# Fitting a minibinder to an insect dipeptidase

A phenylalanine sits on a helix of this insect (Endopterygota) dipeptidase, amid leucines and glutamates. It belongs to a largely helical site that a 65-residue minibinder covers with its strands and loops. The structures and outcomes here are all computed, with no affinity measurements behind them.

Target sequence: MIVDLSHTSVNTAKQALNASSAPVIFSHSSAYSLCNTSRNVPDDVLRLIARNGGVIMVNFYTYHVTCNKTATIQDVINHINHIRSVAGIAHVGIGAGYDGINMTPSGLEDVSRYPYLLAELLGDPSWSESDIVALAGQNLLRVFERVEAVRDEWRRAEVPPLEDRPPPLHNPCSTLYS

Starting binder: SIRSFTFRGVRVRILIIGDILQSAVKVNDEYYFIYRKDGKVYIQDLETGEIEEISSDEEFEKKLQ

Modelled complex:
């Protein structure tokens, strides 16, 4: 089970990030430093995401990108670069899917526009092709793989050899009704 | 879910969430962006910018492992 902290309060997100032994995601969040809505993630939480090994998938909803009705592809790039600078390239992503948003930046109306976003980033000499692959897929894949590995470690520690199998859960029928 | 398919002789791992597929991958030192739109699967060569429809969704699902 992967933990998604988008739409959580800052305090809830910090508590989960500090307590989780597995990396978490923010499936649709942008940077508070660029748009100061309560839906966006402040820099101190971005640093905790990096410590946790998690990933934040940048939200393309215009009101969360610019705090205004309009946004451009460059506004999205600003969020990507900010999160990269604070949390690091391994912890920023795009492309987990649109969250059913009805307002998108000019030039980023659907997934067929992502190649143009990626090309724009590649035009920046600080962005390598491996950075693009991290951003556009491999960071999120890494987190899912790590979550599965942690789950498997817990199963090996909690489920000993077959001779220790627990008894059936419904042996006595004892229910509480309100 | 984490799935895989063979592209140009290489087993490629990708993440699919529900009906959503959109991921950049590295294959033989070249970089591609694969995505799903309107019942079809597309791949873009990130070096050339060229985009190719590689299958229908239905055909692609049969190739996934």
């Amino acid at each position: 089970m992967i933990v998604d902290l988008s739409h959580t309060s800052v305090n809830t997100a910090k508590q989960a990030l500090n307590a989780s032994s597995a990396p978490v995601i923010f499936s649709h969040s942008s940077a508070y430093s660029l748009c100061n809505t309560s839906r966006n993630v402040p820099d101190d939480v971005l640093r905790l995401i990096a410590r946790n090994g998690g990933v934040i998938m940048v939200n393309f909803y215009t009101y969360h990108v610019t705090c205004n009705k309009t946004a451009t592809i460059q506004d999205v790039i600003n969020h990507i670069n900010h999160i990269r600078s604070v949390a690091g390239i391994a912890h920023v992503g795009i492309g987990a899917g649109y969250d059913g948003i009805n307002m998108t930046p000019s030039g980023l109306e659907d997934v067929s526009r992502y190649p143009y976003l990626l090309a724009e980033l590649l035009g920046d000499p600080s962005w390598s092709e491996s950075d693009i692959v991290a951003l556009a897929g491999q960071n999120l894949l890494r987190v899912f793989e790590r979550v599965e590995a942690v789950r498997d470690e817990w199963r090996r520690a909690e489920v000993p050899p077959l001779e220790d199998r627990p008894p059936p859960l419904h042996n006595p029928c004892s229910t509480l009704y309100s | 879910s984490i799935r895989s398919f063979t592209f140009r002789g290489v087993r490629v791992r990708i993440l699919i969430i529900g009906d959503i597929l959109q991921s950049a991958v590295k294959v033989n030192d070249e970089y591609y962006f694969i995505y799903r739109k309107d019942g079809k699967v597309y791949i873009q060569d990130l070096e050339t910018g060229e985009i190719e429809e590689i299958s229908s969704d239905e055909e692609f699902e049969k190739k996934l492992q």

Each mutant is made from, and compared with, the parent sequence, meaning the best design so far. Unless stated otherwise, residues numbered up to 65 are the binder's and higher numbers are the target's.

## 1. Positions 20 and 44

This mutant changes isoleucine 20 to glutamate and glutamine 44 to lysine. Ile20, in a loop, has no steady partner, while Gln44 rests on Pro115. Does predicted binding go up, go down or stay flat?

Down. No reliable bound structure emerges, and either new charge could be responsible. The parent sequence stays.

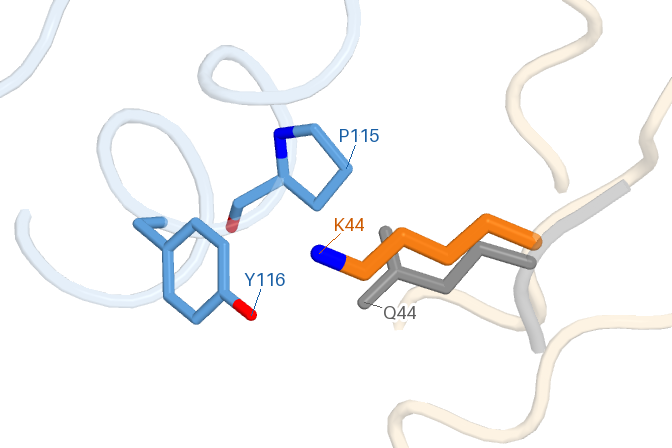
Glutamine 44 to lysine near Pro115 and Tyr116, overlaid on the parent's pose, with the old side chain gray, the new one orange and target residues blue. The close-ups each come from a single predicted structure, whose polar contacts are dashed; a bond that most other predictions lack is treated as absent in the text.

## 2. Positions 31, 33 and 46

The mutations are tyrosine 31 to glutamate, phenylalanine 33 to valine and leucine 46 to valine. Tyr31 lies against Glu129 and Val133, and Phe33 against Tyr114, Pro115 and Leu118. Leu46 grazes Leu118 and Ile132. What do they do to predicted binding?

They weaken it, leaving the binder's placement uncertain. Glu31 may repel Glu129, and both valines offer less nonpolar surface.

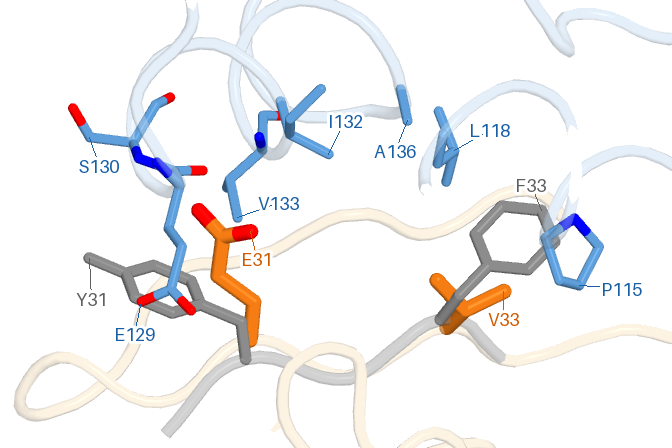
Phenylalanine 33 to valine and tyrosine 31 to glutamate, overlaid on the parent's pose near Pro115, Leu118 and Glu129.

## 3. Position 46

Here the only mutation is leucine 46 to glycine, at the loop residue that brushes Leu118 and Ile132. Does it compromise predicted binding?

Yes, and no convincing complex forms. So light a contact hardly explains this, but glycine may also loosen the loop.

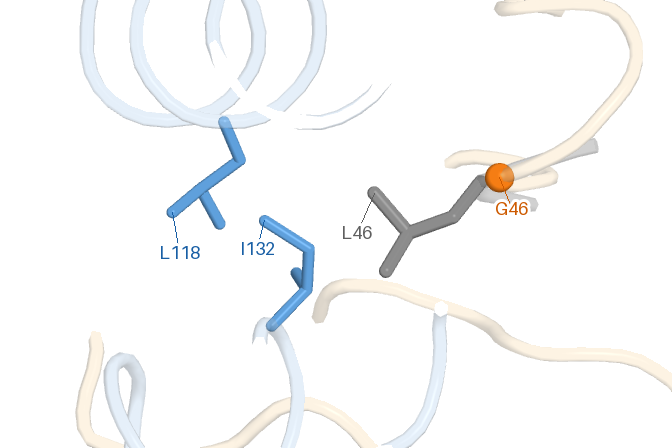
Leucine 46 to glycine beside Leu118 and Ile132.

## 4. Positions 15, 23 and 44

Now take leucine 15 to tyrosine, serine 23 to histidine and glutamine 44 to tryptophan. Leu15 meets Leu140 and Phe144, Ser23 skims Ala136 and Gly137, and Gln44 touches Pro115. Is predicted binding up, down or flat?

Down, with no dependable pose. Three larger side chains may crowd the interface, though none can be singled out.

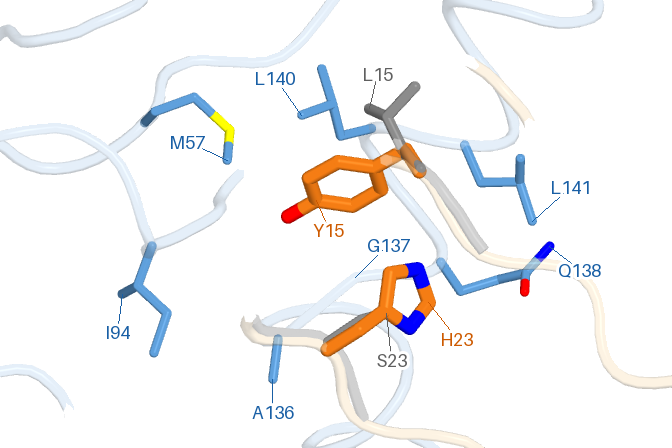
Leucine 15 to tyrosine and serine 23 to histidine near Ala136, Gly137 and Leu140.

## 5. Position 23

Ser23, on the third strand, only just reaches Ala136 and Gly137. What does serine 23 to tryptophan do to predicted binding?

It weakens it, and the binder finds no clear seat. A double ring may be too bulky so close to this target loop.

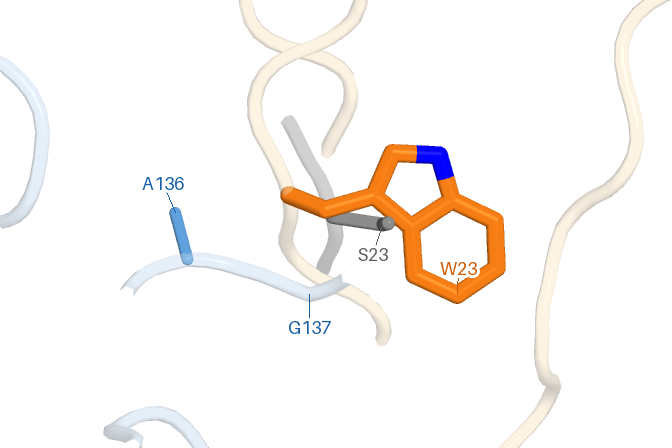
Serine 23 to tryptophan beside Ala136 and Gly137.

## 6. Position 24

Next door, Ala24 sits against Val133. Does alanine 24 to arginine compromise predicted binding?

It does, and the model cannot place the binder with confidence. A long, charged side chain probably fits poorly where a methyl group meets a nonpolar helix face.

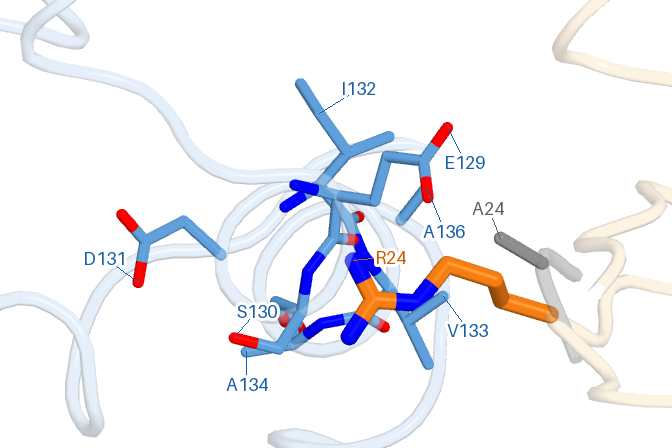
Alanine 24 to arginine, overlaid on the parent's pose near Ile132, Val133 and Ala136.

## 7. Position 2

Ile2, on the first strand, nestles against Leu141, Phe144 and Glu145. With isoleucine 2 to arginine, is predicted binding up, down or flat?

Down, without a trustworthy complex. Although arginine could pair with a nearby glutamate, nonpolar packing seems to matter more here.

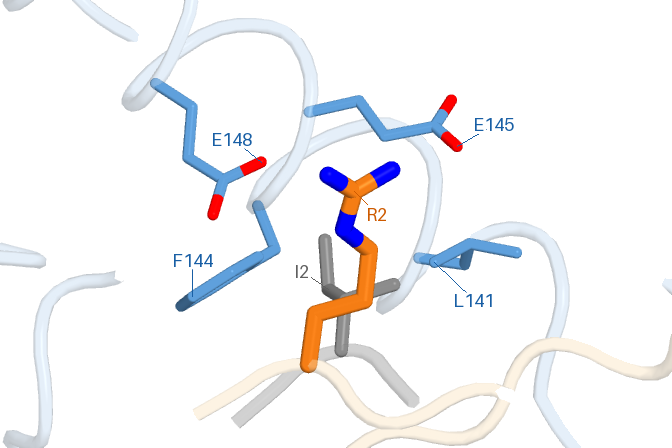
Isoleucine 2 to arginine among Leu141, Phe144, Glu145 and Glu148.

## 8. Position 33

The ring of Phe33, on the fourth strand, covers Tyr114, Pro115 and Leu118. What does phenylalanine 33 to methionine do to predicted binding?

It weakens it, and no settled pose appears. Methionine is also hydrophobic, so the patch may need the breadth and rigidity of a ring.

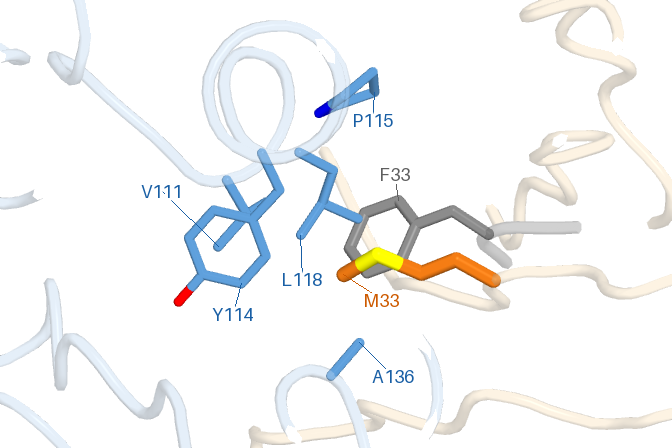
Phenylalanine 33 to methionine facing Tyr114, Pro115 and Leu118.

## 9. Positions 20, 23 and 37

This mutant combines isoleucine 20 to glutamine, serine 23 to leucine and lysine 37 to histidine. Ile20 lacks a steady partner, and Ser23 skims Ala136 and Gly137. Lys37 forms a salt bridge with Asp110 and a hydrogen bond with Ser112. Is predicted binding compromised?

No, it strengthens, and this mutant becomes the parent sequence. Gln20 hydrogen-bonds to the backbone of Gly95, Leu23 stays in light contact, and His37 lies against Asp110, Val111 and Ser112. Elsewhere, Ala24 gains Ile132, Leu46 gains Leu122 and Gln44 hydrogen-bonds to the Pro115 backbone, while Tyr35 loses Val111. A closer overall fit may outweigh the lost salt bridge, but no single mutation can take the credit.

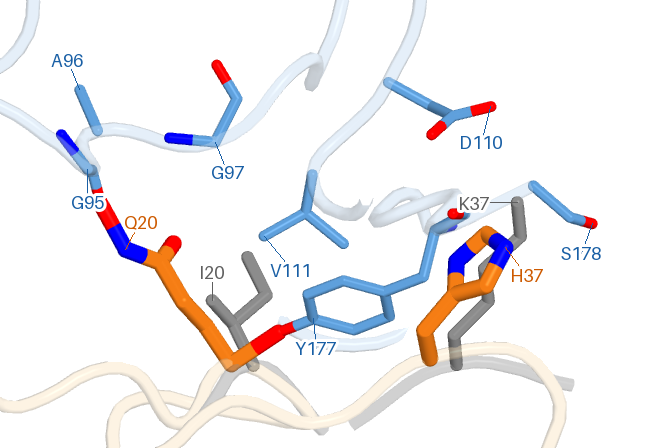
Lysine 37 to histidine and isoleucine 20 to glutamine near Gly95, Asp110 and Val111.

## 10. Positions 2, 23 and 26

The mutations are isoleucine 2 to alanine, leucine 23 to alanine and lysine 26 to arginine. Ile2 contacts Leu141, Phe144 and Glu145. Leu23 brushes Ala136 through Gln138, and Lys26 grazes Val133. Is predicted binding up, down or flat?

Sharply down, with no credible placement. Losing Ile2's packing is a plausible cause, though the other mutations may contribute.

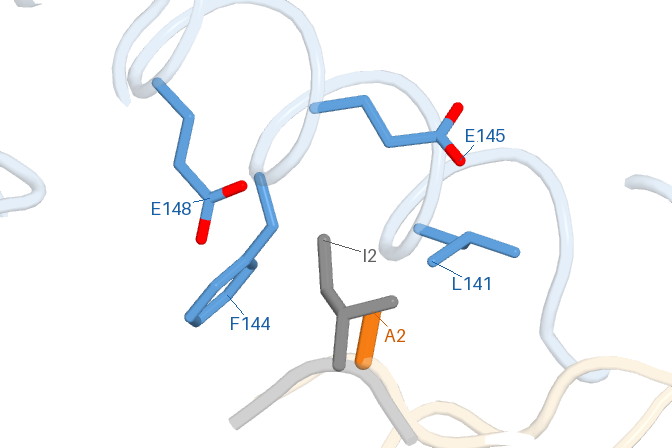
Isoleucine 2 to alanine, overlaid on the parent's pose near Leu141, Phe144 and Glu145.

## 11. Positions 31 and 33

Tyr31 leans on Glu129 and Val133, and Phe33 on Tyr114, Pro115, Leu118 and Ala136. What do tyrosine 31 to histidine and phenylalanine 33 to leucine do to predicted binding?

They weaken it greatly, and the complex becomes uncertain. Leucine lacks the ring, as methionine did, and histidine may be too polar.

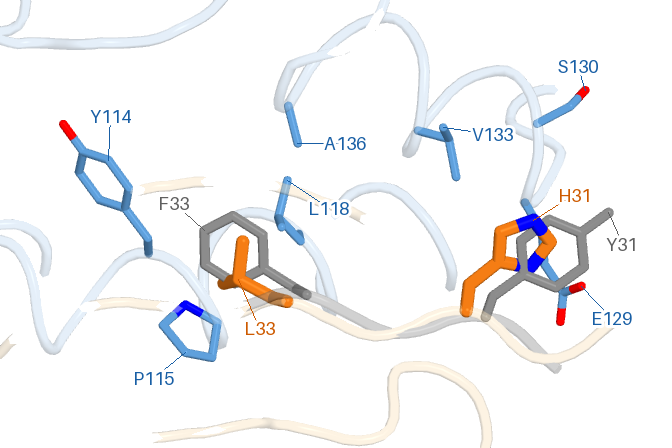
Phenylalanine 33 to leucine and tyrosine 31 to histidine near Pro115, Leu118, Glu129 and Val133.

## 12. Position 31

Consider tyrosine 31 to leucine alone, replacing the ring that rests on Glu129 and Val133. Does it compromise predicted binding?

No, it strengthens it greatly, and Leu31 joins the parent sequence. The leucine contacts Glu129 and Ile132, Lys26 now forms a salt bridge with Glu129, and Phe33 and Tyr35 reach Val111. Ala24 loses Val133, Tyr35 loses Pro115, and Gln44 gives up its hydrogen bond. A compact, nonpolar side chain probably lets the sheet settle better against this helix.

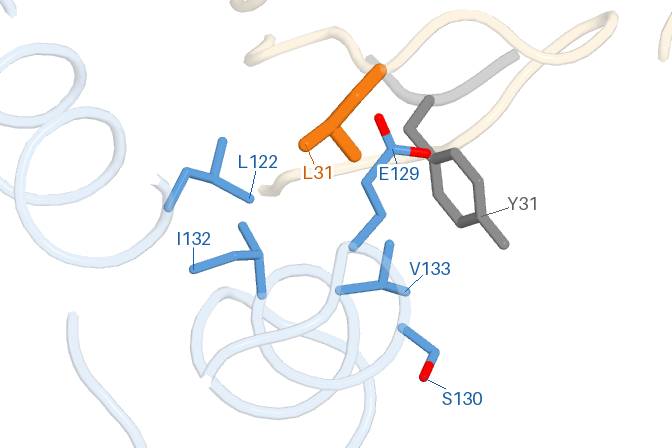
Tyrosine 31 to leucine near Leu122, Glu129, Ile132 and Val133.

## 13. Position 26

Lys26, on the third strand, pairs with Glu129. With lysine 26 to alanine, is predicted binding up, down or flat?

Far down, with no reliable pose. This lone mutation suggests that the salt bridge helps hold the binder in place.

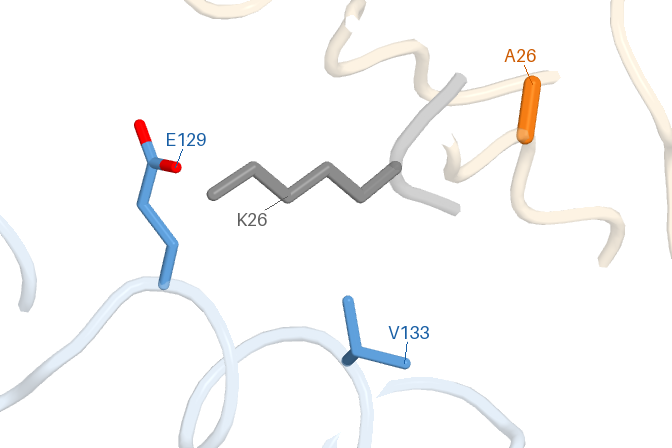
Lysine 26 to alanine, overlaid on the parent's pose near Glu129 and Val133.

## 14. Positions 15, 23 and 33

Now take leucine 15 to glutamine, leucine 23 to histidine and phenylalanine 33 to proline. Leu15 touches Leu140, Leu141 and Phe144, and Leu23 skims Ala136 and Gly137. Phe33 covers Val111, Tyr114, Pro115 and Leu118. What happens to predicted binding?

It weakens severely, and no firm placement emerges. Glutamine brings a polar group to a greasy patch, and proline both removes the ring and may distort the strand.

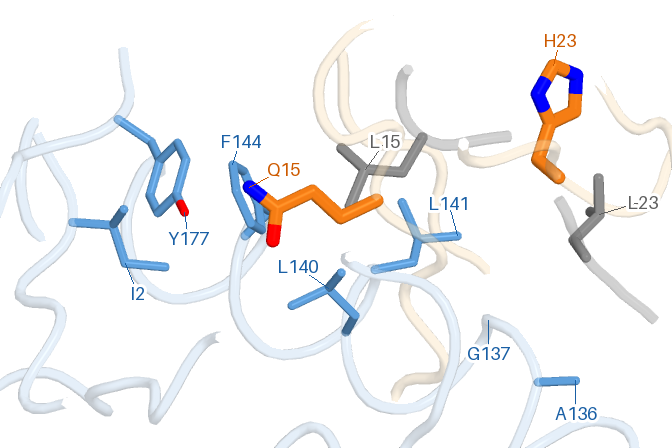
Leucine 15 to glutamine and leucine 23 to histidine, overlaid on the parent's pose near Ala136, Leu140 and Phe144.

## 15. Positions 15 and 47

Leu15 sits on Leu140, Leu141 and Phe144, while Glu47, in a loop, lies near the like charge of Glu129. Do leucine 15 to alanine and glutamate 47 to arginine compromise predicted binding?

No, they strengthen it, and both enter the parent sequence. Ala15 keeps the same partners, Arg13 gains Leu141, and Ile17 gains Leu140. Arg47 forms a salt bridge with Glu129. Turning repulsion into attraction probably helps, and alanine may let its neighbors approach, but the two effects cannot be separated.

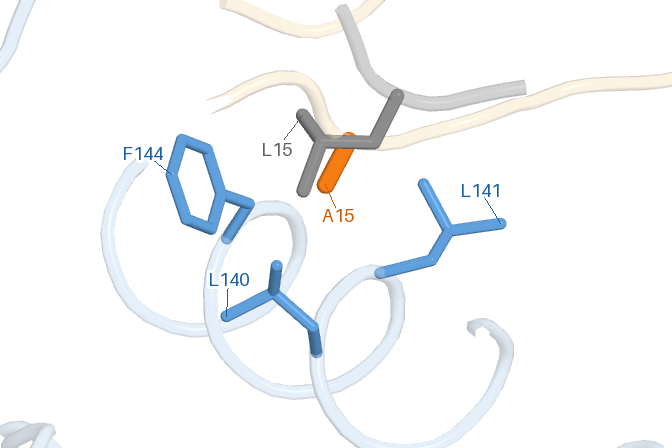
Leucine 15 to alanine facing Leu140, Leu141 and Phe144.

## 16. Positions 35 and 37

Tyr35 and His37 both lie against Val111 and Ser112, and His37 also meets Asp110. With tyrosine 35 to valine and histidine 37 to arginine, is predicted binding up, down or flat?

Steeply down. Arg37 keeps its packing on Val111 and Ser112 and forms a salt bridge with Asp110. However, Val35 reaches only Val111, and Gln22 and Phe33 both lose that residue. The charge pair apparently cannot make up for the thinner packing.

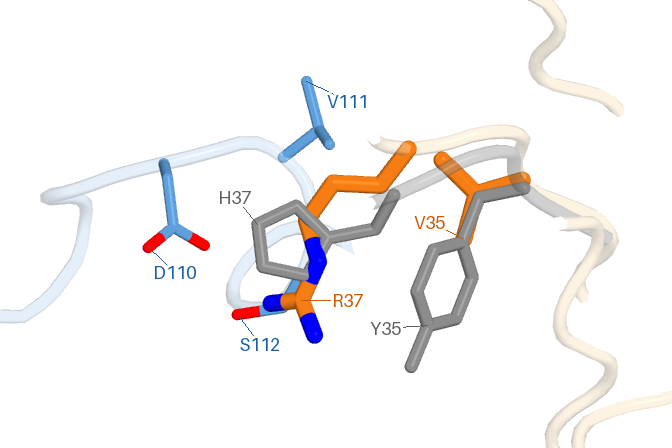
Histidine 37 to arginine and tyrosine 35 to valine beside Asp110, Val111 and Ser112.

## 17. Positions 14, 16 and 33

The mutations are isoleucine 14 to valine, isoleucine 16 to histidine and phenylalanine 33 to leucine. Ile14 grazes Leu141, Ile16 grazes Phe144, and Phe33 spans Val111, Tyr114, Pro115 and Leu118. What do they do to predicted binding?

They weaken it greatly. Val14 and His16 remain marginal contacts, and Ile17 gains the target's Ile25 and Ser27. Leu33 keeps its other partners but loses Val111, as does Gln22. The missing ring is again a suspect, though not an isolated one.

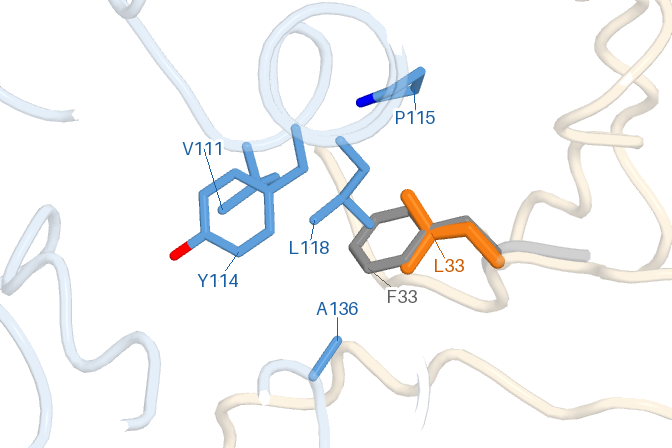
Phenylalanine 33 to leucine among Val111, Tyr114, Pro115 and Leu118.

## What this target wants

The best design is mutant 15, which carries Ala15, Gln20, Leu23, Leu31, His37 and Arg47. It is predicted to bind far better than the starting design, with a confidently modelled interface.

Final binder: SIRSFTFRGVRVRIAIIGDQLQLAVKVNDELYFIYRHDGKVYIQDLRTGEIEEISSDEEFEKKLQ

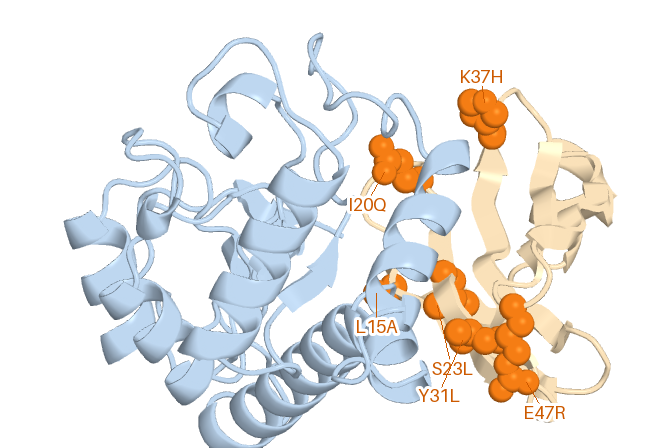
The final complex, with the target pale blue, the binder pale orange and side chains that differ from the start as orange spheres.

The predictions favor nonpolar cover for Leu140, Leu141 and Phe144, supplied by Ile2, Ile17 and Ala15, with Arg13 pairing with Glu145 alongside. Over Tyr114, Pro115 and Leu118 they favor phenylalanine at 33, flanked by Leu46 and Gln44. Around Val111 they favor the packing of Gln22, Tyr35 and His37.

Near Ile132 the predictions favor a small residue at 24 and leucine at 31, the clearest single gain. They also favor positive charge facing Glu129, from Lys26 and probably Arg47.

They argue against arginine at 2 or 24, tryptophan at 23, glycine at 46, and giving up either Lys26 or the ring at 33.